Antibody recognition of a cyanobacterial phosphoglycerate mutase

The target is phosphoglycerate mutase from Cyanobacterium: MWIVRHGNRHDFVYPEWFNYAEKKYDPPLSEDGIIQAKAVAKRLEKEPIKHIFCSPFLRAIETAYPIAIALNLPIKIESGLGEWHNNDWMETKPLTQYPDNLEKKYLDVINLDYQPQIYPPYPETLEEIYQRTAQTTKILTNYHNPLIVGHSVAIQGMIKALLENEYQPITIPLCSLSKLRYIDDKWQWELKADTSHLSHLPPPIIAH

The starting antibody Fv, with heavy (H:) and light (L:) chains each numbered sequentially, is: VH: EVQLVESGGGLIQPGGSLRLSCAASGLTINDYAMSWVRQAPGKGLEWVSVIKASGITYYADSVKGRFTISRDNSKNTLYLQMNSLRAEDTAVYYCARPYGSRLSWGQGTLVTVSS VL: DIQMTQSPSSLSASVGDRVTITCQASQDIVDLLNWYQQKPGKAPKLLIYDASTLQTGVPSRFSGSGSGTDFTFTISSLQPEDIATYYCQQGPSLPWTFGQGTRLEIK

Backbone model:
């Protein structure tokens, strides 16, 4: 299983975006976020990935897009991979551009026949996102060689579900790549939140 | 550009009352969970109160029952009404805007409670 | 409420030294820990967001790591302008609570 956190966010570069955005909690990638997404796509282009699952949030879809093109695979939108419905961060349930306002180029690579299996409640405690990402993980591990594109806390919950008693929390950088393999009846690390595909790039722009 | 400007600090006697204001520009305060954070002279940062976009309020135990957070959305201004002031309430009071997991700060206003 | 325990409370080091400050949360906060720098008479300034991500304009000598409950802030080579008090802040939930602070001085 390959796991990618989305690239840098437009609102991290331009914080004022929040004040005029229609979908305040669904920022797209920033320009440097798009470059990060292309870098991880290049890294993944020869991997034996058979399925791409993605959060419905635009920043995740935009991260998955170059990967889908490089691998010639459709994207399956799974709401169980969505951002933590944290009521202290997001004052209302986040609305997303997908499906009704998403650009055609992204819709053209989405497998619209795939139906999301897990619908996160709003709000969610930390324990509740751990529970829904554990459920999501159980479903997605039934697929051969899946790639997951998601968010920091949701990815942490998935890793926790895979590693069980061996889980230790780690930092998940923007557009980092993790890989876990099922060996000897357990999931084990092969790659731990790696950013080497970004090493030639300037640091992401994070305003204030 | 987002700016938060605190005002209304000053010298007050114990048992007195004072109202702090935080004028916001570059944002609409009723879209955010707006907070007050204070710092006593030579001490660390202490969260005081928050008002959520919904209007729900929370208070630190040290100020509960004495302080009231409120806002006037037509003036885009956050308030902290401080009653029954004590010497330990002496601090610089910052207005803070949460943005995800992080805070943006005003410059602060000094409140001194002394006889 | 999530309690944040920061250490040391004060630290004296020479220019060029490696400086390490730690922060411990009373419960799991994932990697959602922020580090602030505060110079005398100024408001706190965010340096590191979500454990390891540097704000733009923050020198590369500053770094952060950790996840779960244990977090570390590092200055790889201390400079004279780094004299300040440093605070950690948990990000998952209200109330946003802070460590007690670490006052950093140059020998």
């Amino acid at each position: 299983m390959w796991i990618v956190r989305h690239g840098n966010r437009h609102d991290f570069v331009y914080p004022e975006w929040f004040n005029y955005a229609e979908k305040k909690y669904d920022p797209p990638l920033s320009e440097d976020g798009i470059i990060q997404a292309k870098a991880v796509a290049k890294r993944l282009e020869k991997e034996p990935i058979k399925h791409i699952f993605c959060s419905p949030f635009l920043r995740a879809i935009e991260t998955a897009y170059p990967i889908a093109i490089a691998l010639n695979l459709p994207i399956k939108i799974e709401s169980g991979l969505g951002e933590w419905h944290n009521n202290d961060w997001m004052e209302t349930k986040p609305l997303t551009q997908y499906p009704d306002n998403l650009e055609k180029k992204y819709l053209d690579v989405i497998n619209l026949d795939y139906q999301p299996q897990i619908y996160p409640p709003y709000p969610e405690t930390l324990e509740e996102i751990y529970q829904r990402t554990a459920q999501t993980t159980k479903i997605l591990t039934n697929y051969h060689n899946p790639l997951i594109v998601g968010h920091s806390v949701a990815i942490q919950g998935m890793i926790k579900a895979l590693l069980e008693n061996e889980y230790q929390p780690i930092t998940i950088p923007l557009c980092s790549l993790s890989k876990l393999r099922y060996i000897d009846d357990k999931w084990q690390w092969e790659l731990k939140a790696d950013t080497s595909h970004l090493s030639h790039l300037p640091p992401p722009i994070i305003a204030h | 550009e987002v700016q938060l400007v605190e005002s209304g600090g000053g010298l007050i006697q114990p048992g007195g009352s004072l109202r702090l204001s935080c004028a916001a520009s570059g944002l609409t305060i009723n879209d955010y969970a707006m907070s007050w954070v204070r710092q006593a002279p030579g001490k660390g940062l202490e969260w005081v109160s928050v008002i959520k976009a919904s209007g729900i309020t929370y208070y630190a135990d040290s100020v509960k029952g004495r302080f009231t957070i409120s806002r006037d959305n037509s003036k885009n201004t956050l308030y902290l009404q401080m009653n029954s002031l004590r010497a330990e309430d002496t601090a610089v009071y910052y207005c803070a805007r949460p943005y995800g997991s992080r805070l943006s700060w005003g410059q602060g206003t000094l409140v001194t409670v002394s006889s | 409420d999530i309690q944040m325990t920061q250490s040391p409370s004060s630290l004296s080091a020479s220019v060029g030294d490696r400086v390490t400050i730690t922060c411990q949360a009373s419960q799991d906060i994932v990697d959602l820990l922020n580090w602030y720098q505060q110079k005398p008479g100024k408001a706190p300034k965010l340096l590191i967001y979500d454990a390891s991500t540097l704000q733009t304009g923050v020198p590369s000598r500053f770094s952060g790591s950790g996840s779960g409950t244990d977090f570390t802030f590092t200055i790889s080579s201390l400079q004279p302008e780094d004299i300040a008090t440093y605070y950690c802040q948990q990000g998952p939930s209200l109330p946003w609570t802070f460590g007690q602070g670490t006052r950093l001085e140059i020998k």

All structures and binding outcomes here are predicted rather than measured.

The first candidate carries L:P92T in CDR-L3, where the proline rests against the target's W84 and its backbone hydrogen-bonds to N86 (unprefixed residues are always the target's). The swap is predicted to make the binder stickier, and this becomes the best design so far. Threonine keeps both contacts, while L:D28 settles against Y130 and L:W96 against W89. Releasing the proline ring may let the loop seat more comfortably.

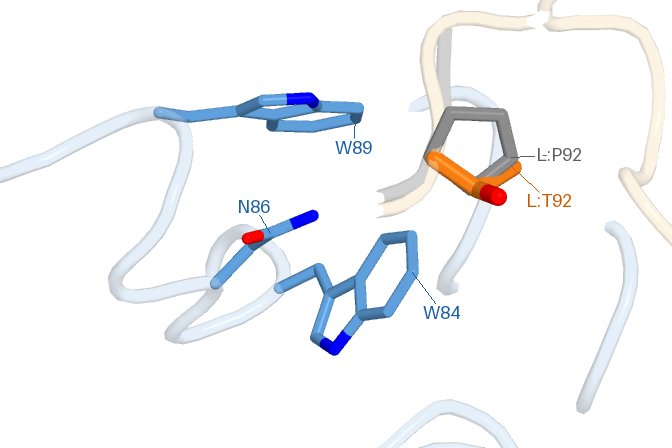
L:P92T beside W84, N86 and W89, with the old side chain gray, the new one orange and target residues blue. Throughout, dashed lines are the polar contacts of just the one model drawn; the text counts only contacts that most of the models share.

The next candidate combines H:R102M + L:T92I. The CDR-H3 arginine only grazes F12, I206 and A207, while the threonine meets W84 and N86. In terms of predicted binding, the pair is a large step backward from the best design so far. No reliable pose emerges, so there are no contacts to explain the loss or assign it to either swap.

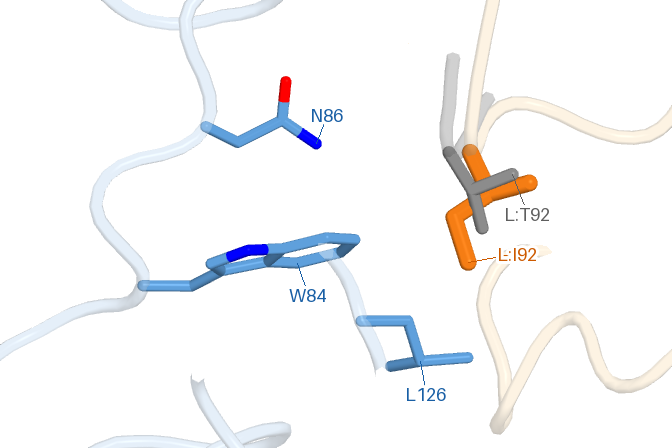
L:T92I with target residues W84, N86 and L126.

In L:D31I + L:G91F, a CDR-L1 aspartate that brushes S152, T171 and I172 changes along with a CDR-L3 glycine whose backbone bonds to W89. This variant is expected to bind far worse. The backbone bond survives, but isoleucine only skims the target, and H:Y99 loses its hydrogen bond to D11. A greasy group beside polar residues, or a large ring where there was no side chain, could be responsible.

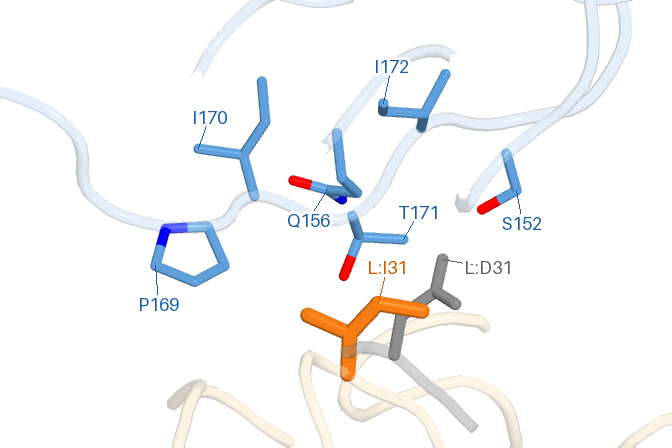
L:D31I with S152, Q156, P169, I170, T171 and I172.

H:Y99H replaces the CDR-H3 tyrosine that hydrogen-bonds to D11. With it introduced, the predicted affinity holds steady, and the tyrosine stays. The shorter histidine finds no lasting contact, which suggests that the bond to D11 contributes little on balance.

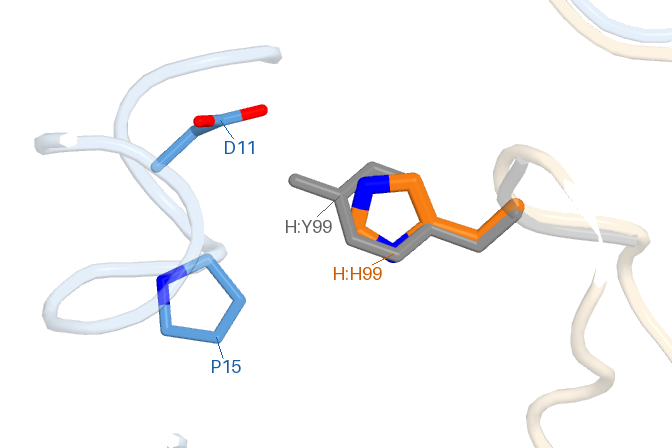
H:Y99H near D11 and P15.

H:A53H + H:S101I alters a CDR-H2 alanine that lies against E91 and bonds to it through the backbone, and a CDR-H3 serine at the edge of W89. For this variant, the computed strength of binding shrinks. Histidine keeps the E91 contacts and isoleucine leans on W89, but L:T53 and L:T56 both loosen their hold on I206. Added bulk may shift the antibody at the expense of its grip on the target's C-terminal tail.

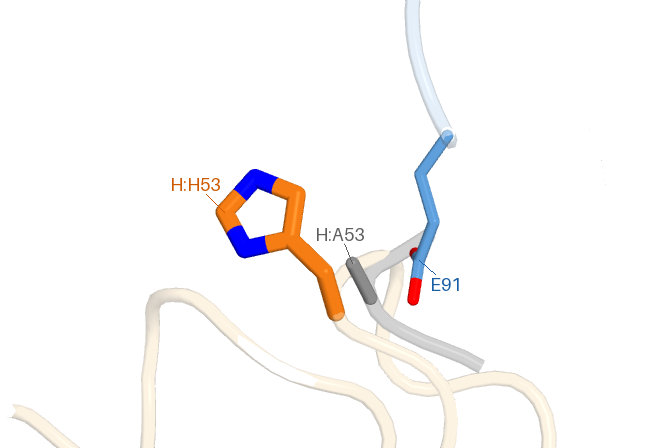
H:A53H beside E91.

H:D31T removes the CDR-H1 aspartate that forms a salt bridge with K24. The swap leaves the binder no more or less sticky in the model and is set aside. Threonine sits only loosely by F18, N19 and K24. The bridge seems dispensable, perhaps because water competes well for these charges.

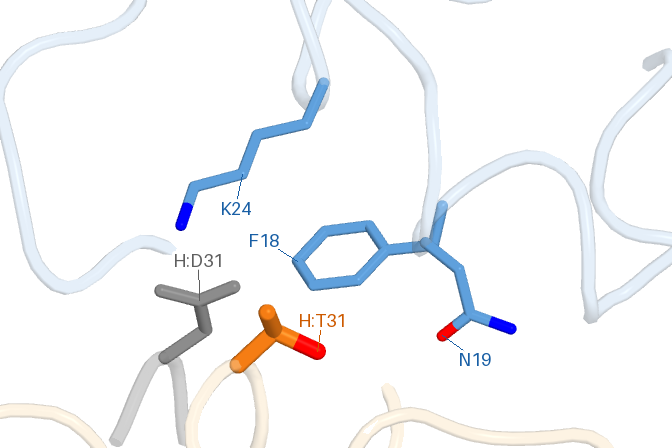
H:D31T near F18, N19 and K24.

H:R102V + L:T92A changes the arginine that grazes F12, I206 and A207 and the threonine that meets W84 and N86. In predicted binding it is an improvement, and it becomes the best design so far. Alanine gives up W84 but keeps the backbone bond to N86. Valine nestles against H208, as does L:Y49, and L:Q55 bonds to that residue's backbone. A compact side chain plausibly makes room for the end of the tail, although neither swap is tested alone.

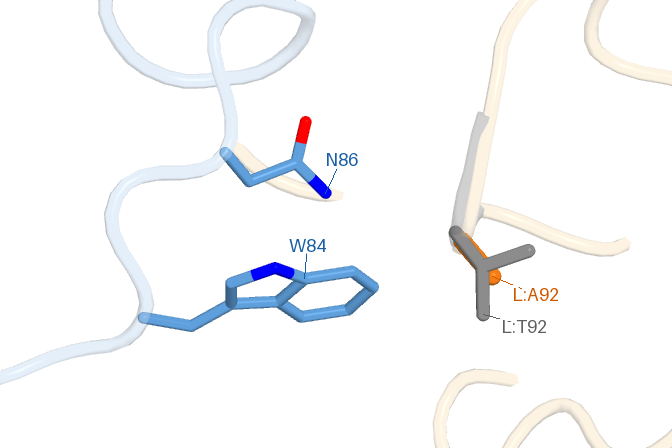
L:T92A beside W84 and N86.

H:G100S + L:D31Y replaces a CDR-H3 glycine in faint contact with W89 and the aspartate near S152 and I172. The prediction is that this variant binds far worse. Serine adds little. Tyrosine both touches and hydrogen-bonds to S152, but its neighbors pay: L:V30 loses V153 and L:L32 loses W84. The ring may crowd CDR-L1, though the loss of a flexible glycine could matter as well.

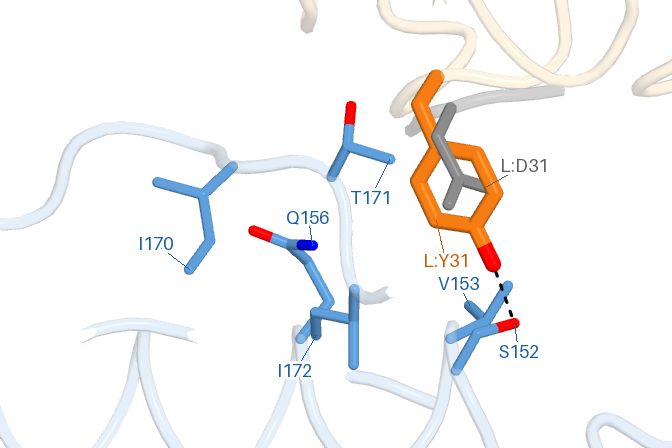
L:D31Y with S152, V153, Q156, I170, T171 and I172.

H:A53L + L:V30S changes the alanine on E91 and a CDR-L1 valine lying against L126, V153 and Q156. With both introduced, modelled affinity is about the same, and neither is kept. Leucine preserves the E91 contacts, while serine retains only V153. Either both positions have some latitude or the effects cancel.

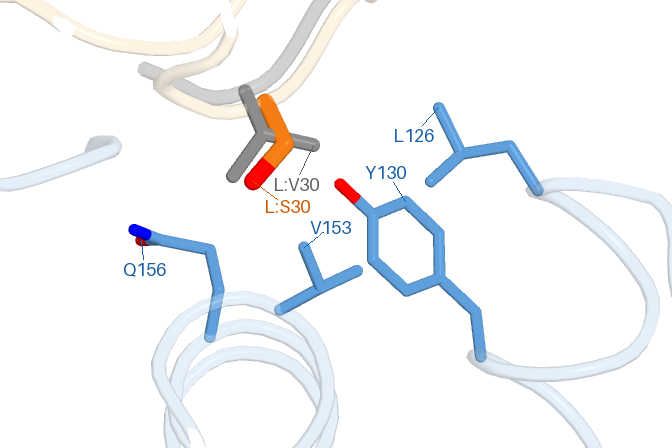
L:V30S among L126, Y130, V153 and Q156.

L:L32P replaces the CDR-L1 leucine that rests on W84 and W89. The expected strength of binding persists, and the best design so far is unchanged. Proline lets go of W84 but stays on W89. Its ring suits an aromatic face, and its rigidity may offset the smaller reach.

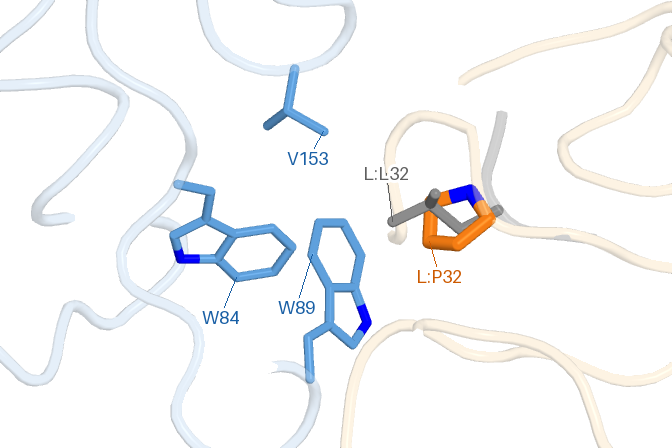
L:L32P with W84, W89 and V153.

H:L27P + H:D31N falls in CDR-H1, where the leucine brushes N19 and the aspartate pairs with K24. The swaps render the binder less sticky in the prediction. Proline presses on N19, but H:G26 and H:Y32 lose their hydrogen bonds to it, and asparagine hardly reaches K24. Since threonine already gave up the salt bridge at no evident cost, a loop distorted by proline is the likelier cause.

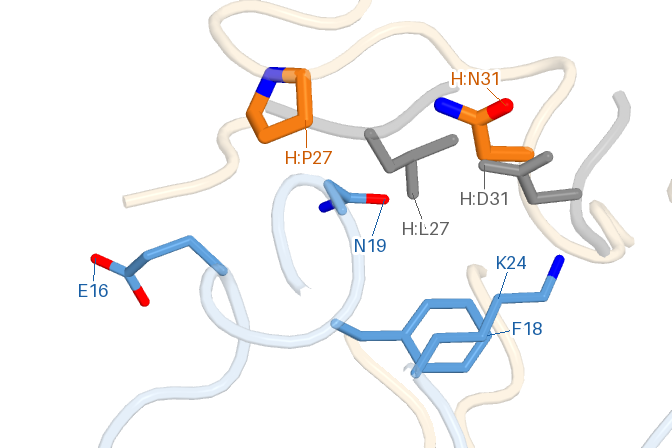
H:L27P + H:D31N near E16, F18, N19 and K24.

H:Y32D + L:Q55H changes a CDR-H1 tyrosine that lies on F18 and bonds to N19, and a CDR-L2 glutamine that lies on I206 and bonds to the H208 backbone. In terms of computed binding, this is a step backward. Aspartate still meets F18 but misses N19. Histidine merely skims F12, and H:V102, L:Y49 and L:T53 lose their packing on the tail. Both sites lose hydrogen bonds, so either may account for the decline.

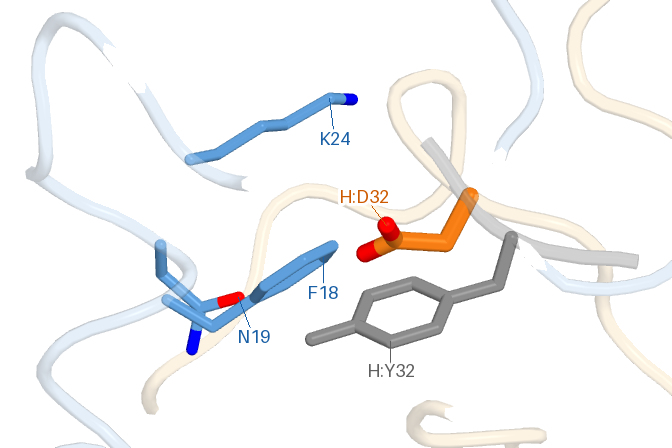
H:Y32D near F18, N19 and K24.

H:A53G + L:S93P alters the alanine on E91 and a CDR-L3 serine just touching D88. This candidate is predicted to bind far worse. Glycine keeps the backbone bond to E91 without the packing, and proline remains marginal to D88. Such small contact changes do not explain the drop, which may instead reflect altered backbone preferences in either loop.

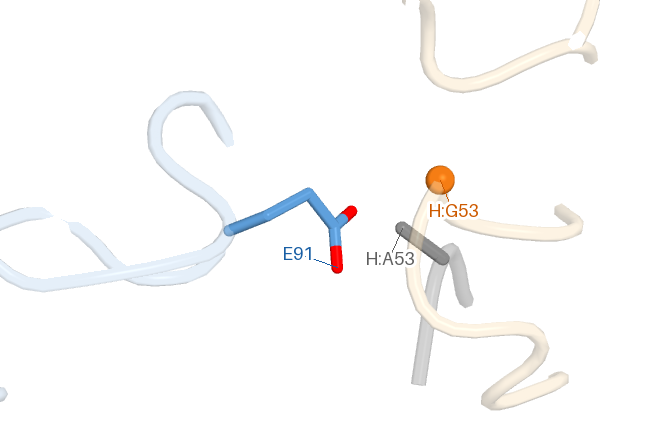
H:A53G beside E91.

H:P98M + L:L32P changes a CDR-H3 proline with no lasting target contact and, again, the leucine on W84 and W89. With the pair introduced, predicted affinity rises, and this becomes the best design so far. L:P32 sits on W89 as it did alone, H:S54 gains hydrogen bonds to E91, and L:D50 forms a salt bridge with R5. Because L:L32P alone was neutral, the gain points to H:P98M, by itself or in concert with it. Methionine makes no steady contact either, so it presumably acts through the shape of the loop.

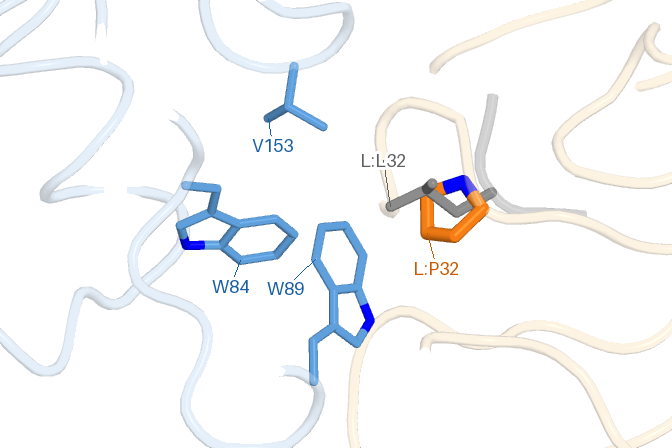
L:L32P with W84, W89 and V153.

H:K52A + L:V30D replaces the valine on L126, V153 and Q156 and a CDR-H2 lysine that pairs with D88, bonds to the N87 backbone and lies along E91. The computed strength of binding shrinks sharply, and the variant cannot be placed on the target with confidence. Stripping a positive charge from an acidic patch could be costly, as could putting a negative one against a largely nonpolar patch.

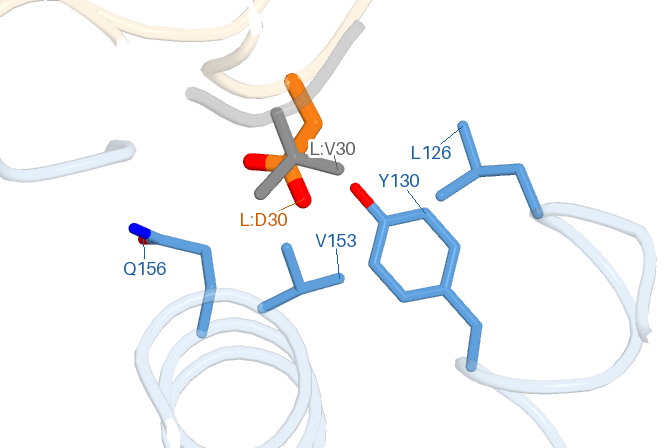
L:V30D laid onto the earlier design's pose, with L126, Y130, V153 and Q156.

H:S101I + L:Y49N changes the serine at the edge of W89 and a framework tyrosine resting on F12 and H208. The swaps are predicted to make the binder far less sticky. Isoleucine now only grazes H208, and asparagine loses F12 and barely reaches I206 and H208. A small amide probably cannot replace a ring between aromatic residues, but H:S101I also appeared in an earlier weakened candidate and may share the blame.

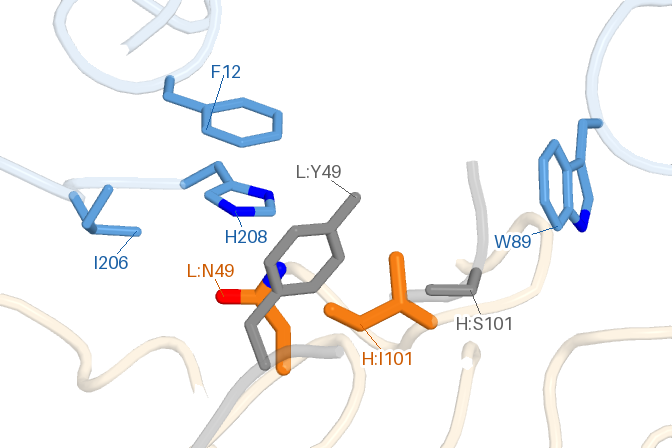
L:Y49N + H:S101I with F12, W89, I206 and H208.

L:D50Q replaces the CDR-L2 aspartate paired with R5. For predicted binding it is neither a gain nor a loss, and the aspartate stays. Glutamine hydrogen-bonds to R5 and S152, which apparently makes up for the lost charge.

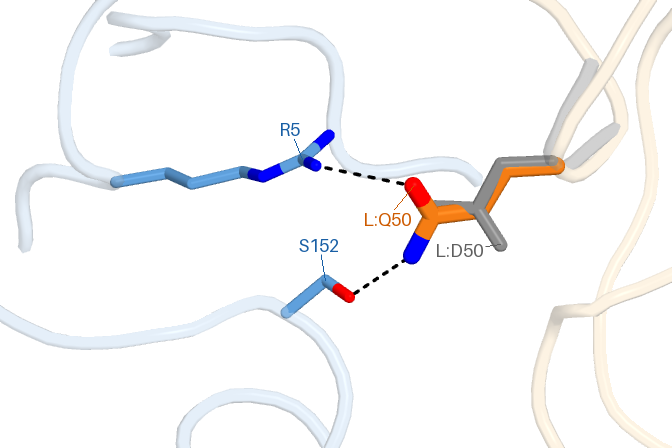
L:D50Q with R5 and S152.

The best design overall carries H:P98M + H:R102V + L:L32P + L:P92A. It has a confidently modelled interface and is predicted to bind far better than the start.

Its sequence is: VH: EVQLVESGGGLIQPGGSLRLSCAASGLTINDYAMSWVRQAPGKGLEWVSVIKASGITYYADSVKGRFTISRDNSKNTLYLQMNSLRAEDTAVYYCARMYGSVLSWGQGTLVTVSS VL: DIQMTQSPSSLSASVGDRVTITCQASQDIVDPLNWYQQKPGKAPKLLIYDASTLQTGVPSRFSGSGSGTDFTFTISSLQPEDIATYYCQQGASLPWTFGQGTRLEIK

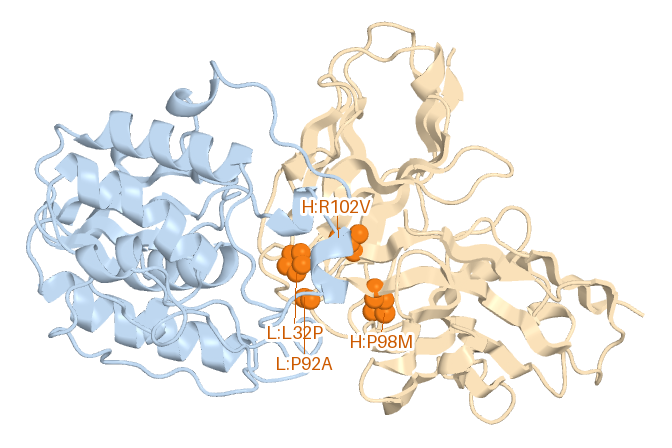
The final complex, with the target pale blue, the binder pale orange and side chains that differ from the start as orange spheres.

The predictions favor a binder that holds the target's tail, I206 to H208, with a compact nonpolar side chain at H:102, an aromatic ring at L:49 and hydrogen bonds from L:Q55 and L:T56. Along W84 to E91, they favor backbone bonds from L:G91, a small L:92 and L:L94, leucine or proline at L:32 against W89, and a positive charge at H:52 facing D88. H:G26 and H:Y32 should keep their bonds to N19, and L:30 should remain uncharged beside V153. Behind the contact surface, methionine is preferred to proline at H:98, at least alongside L:P32. Much of this rests on paired swaps, so individual assignments are tentative.

The salt bridges to K24 and R5 and the hydrogen bond to D11 each appear negotiable. The predictions caution against large or greasy side chains at L:31, added bulk at L:91 or H:101, new prolines at H:27 or L:93, and any extra local contact that comes at the cost of the tail.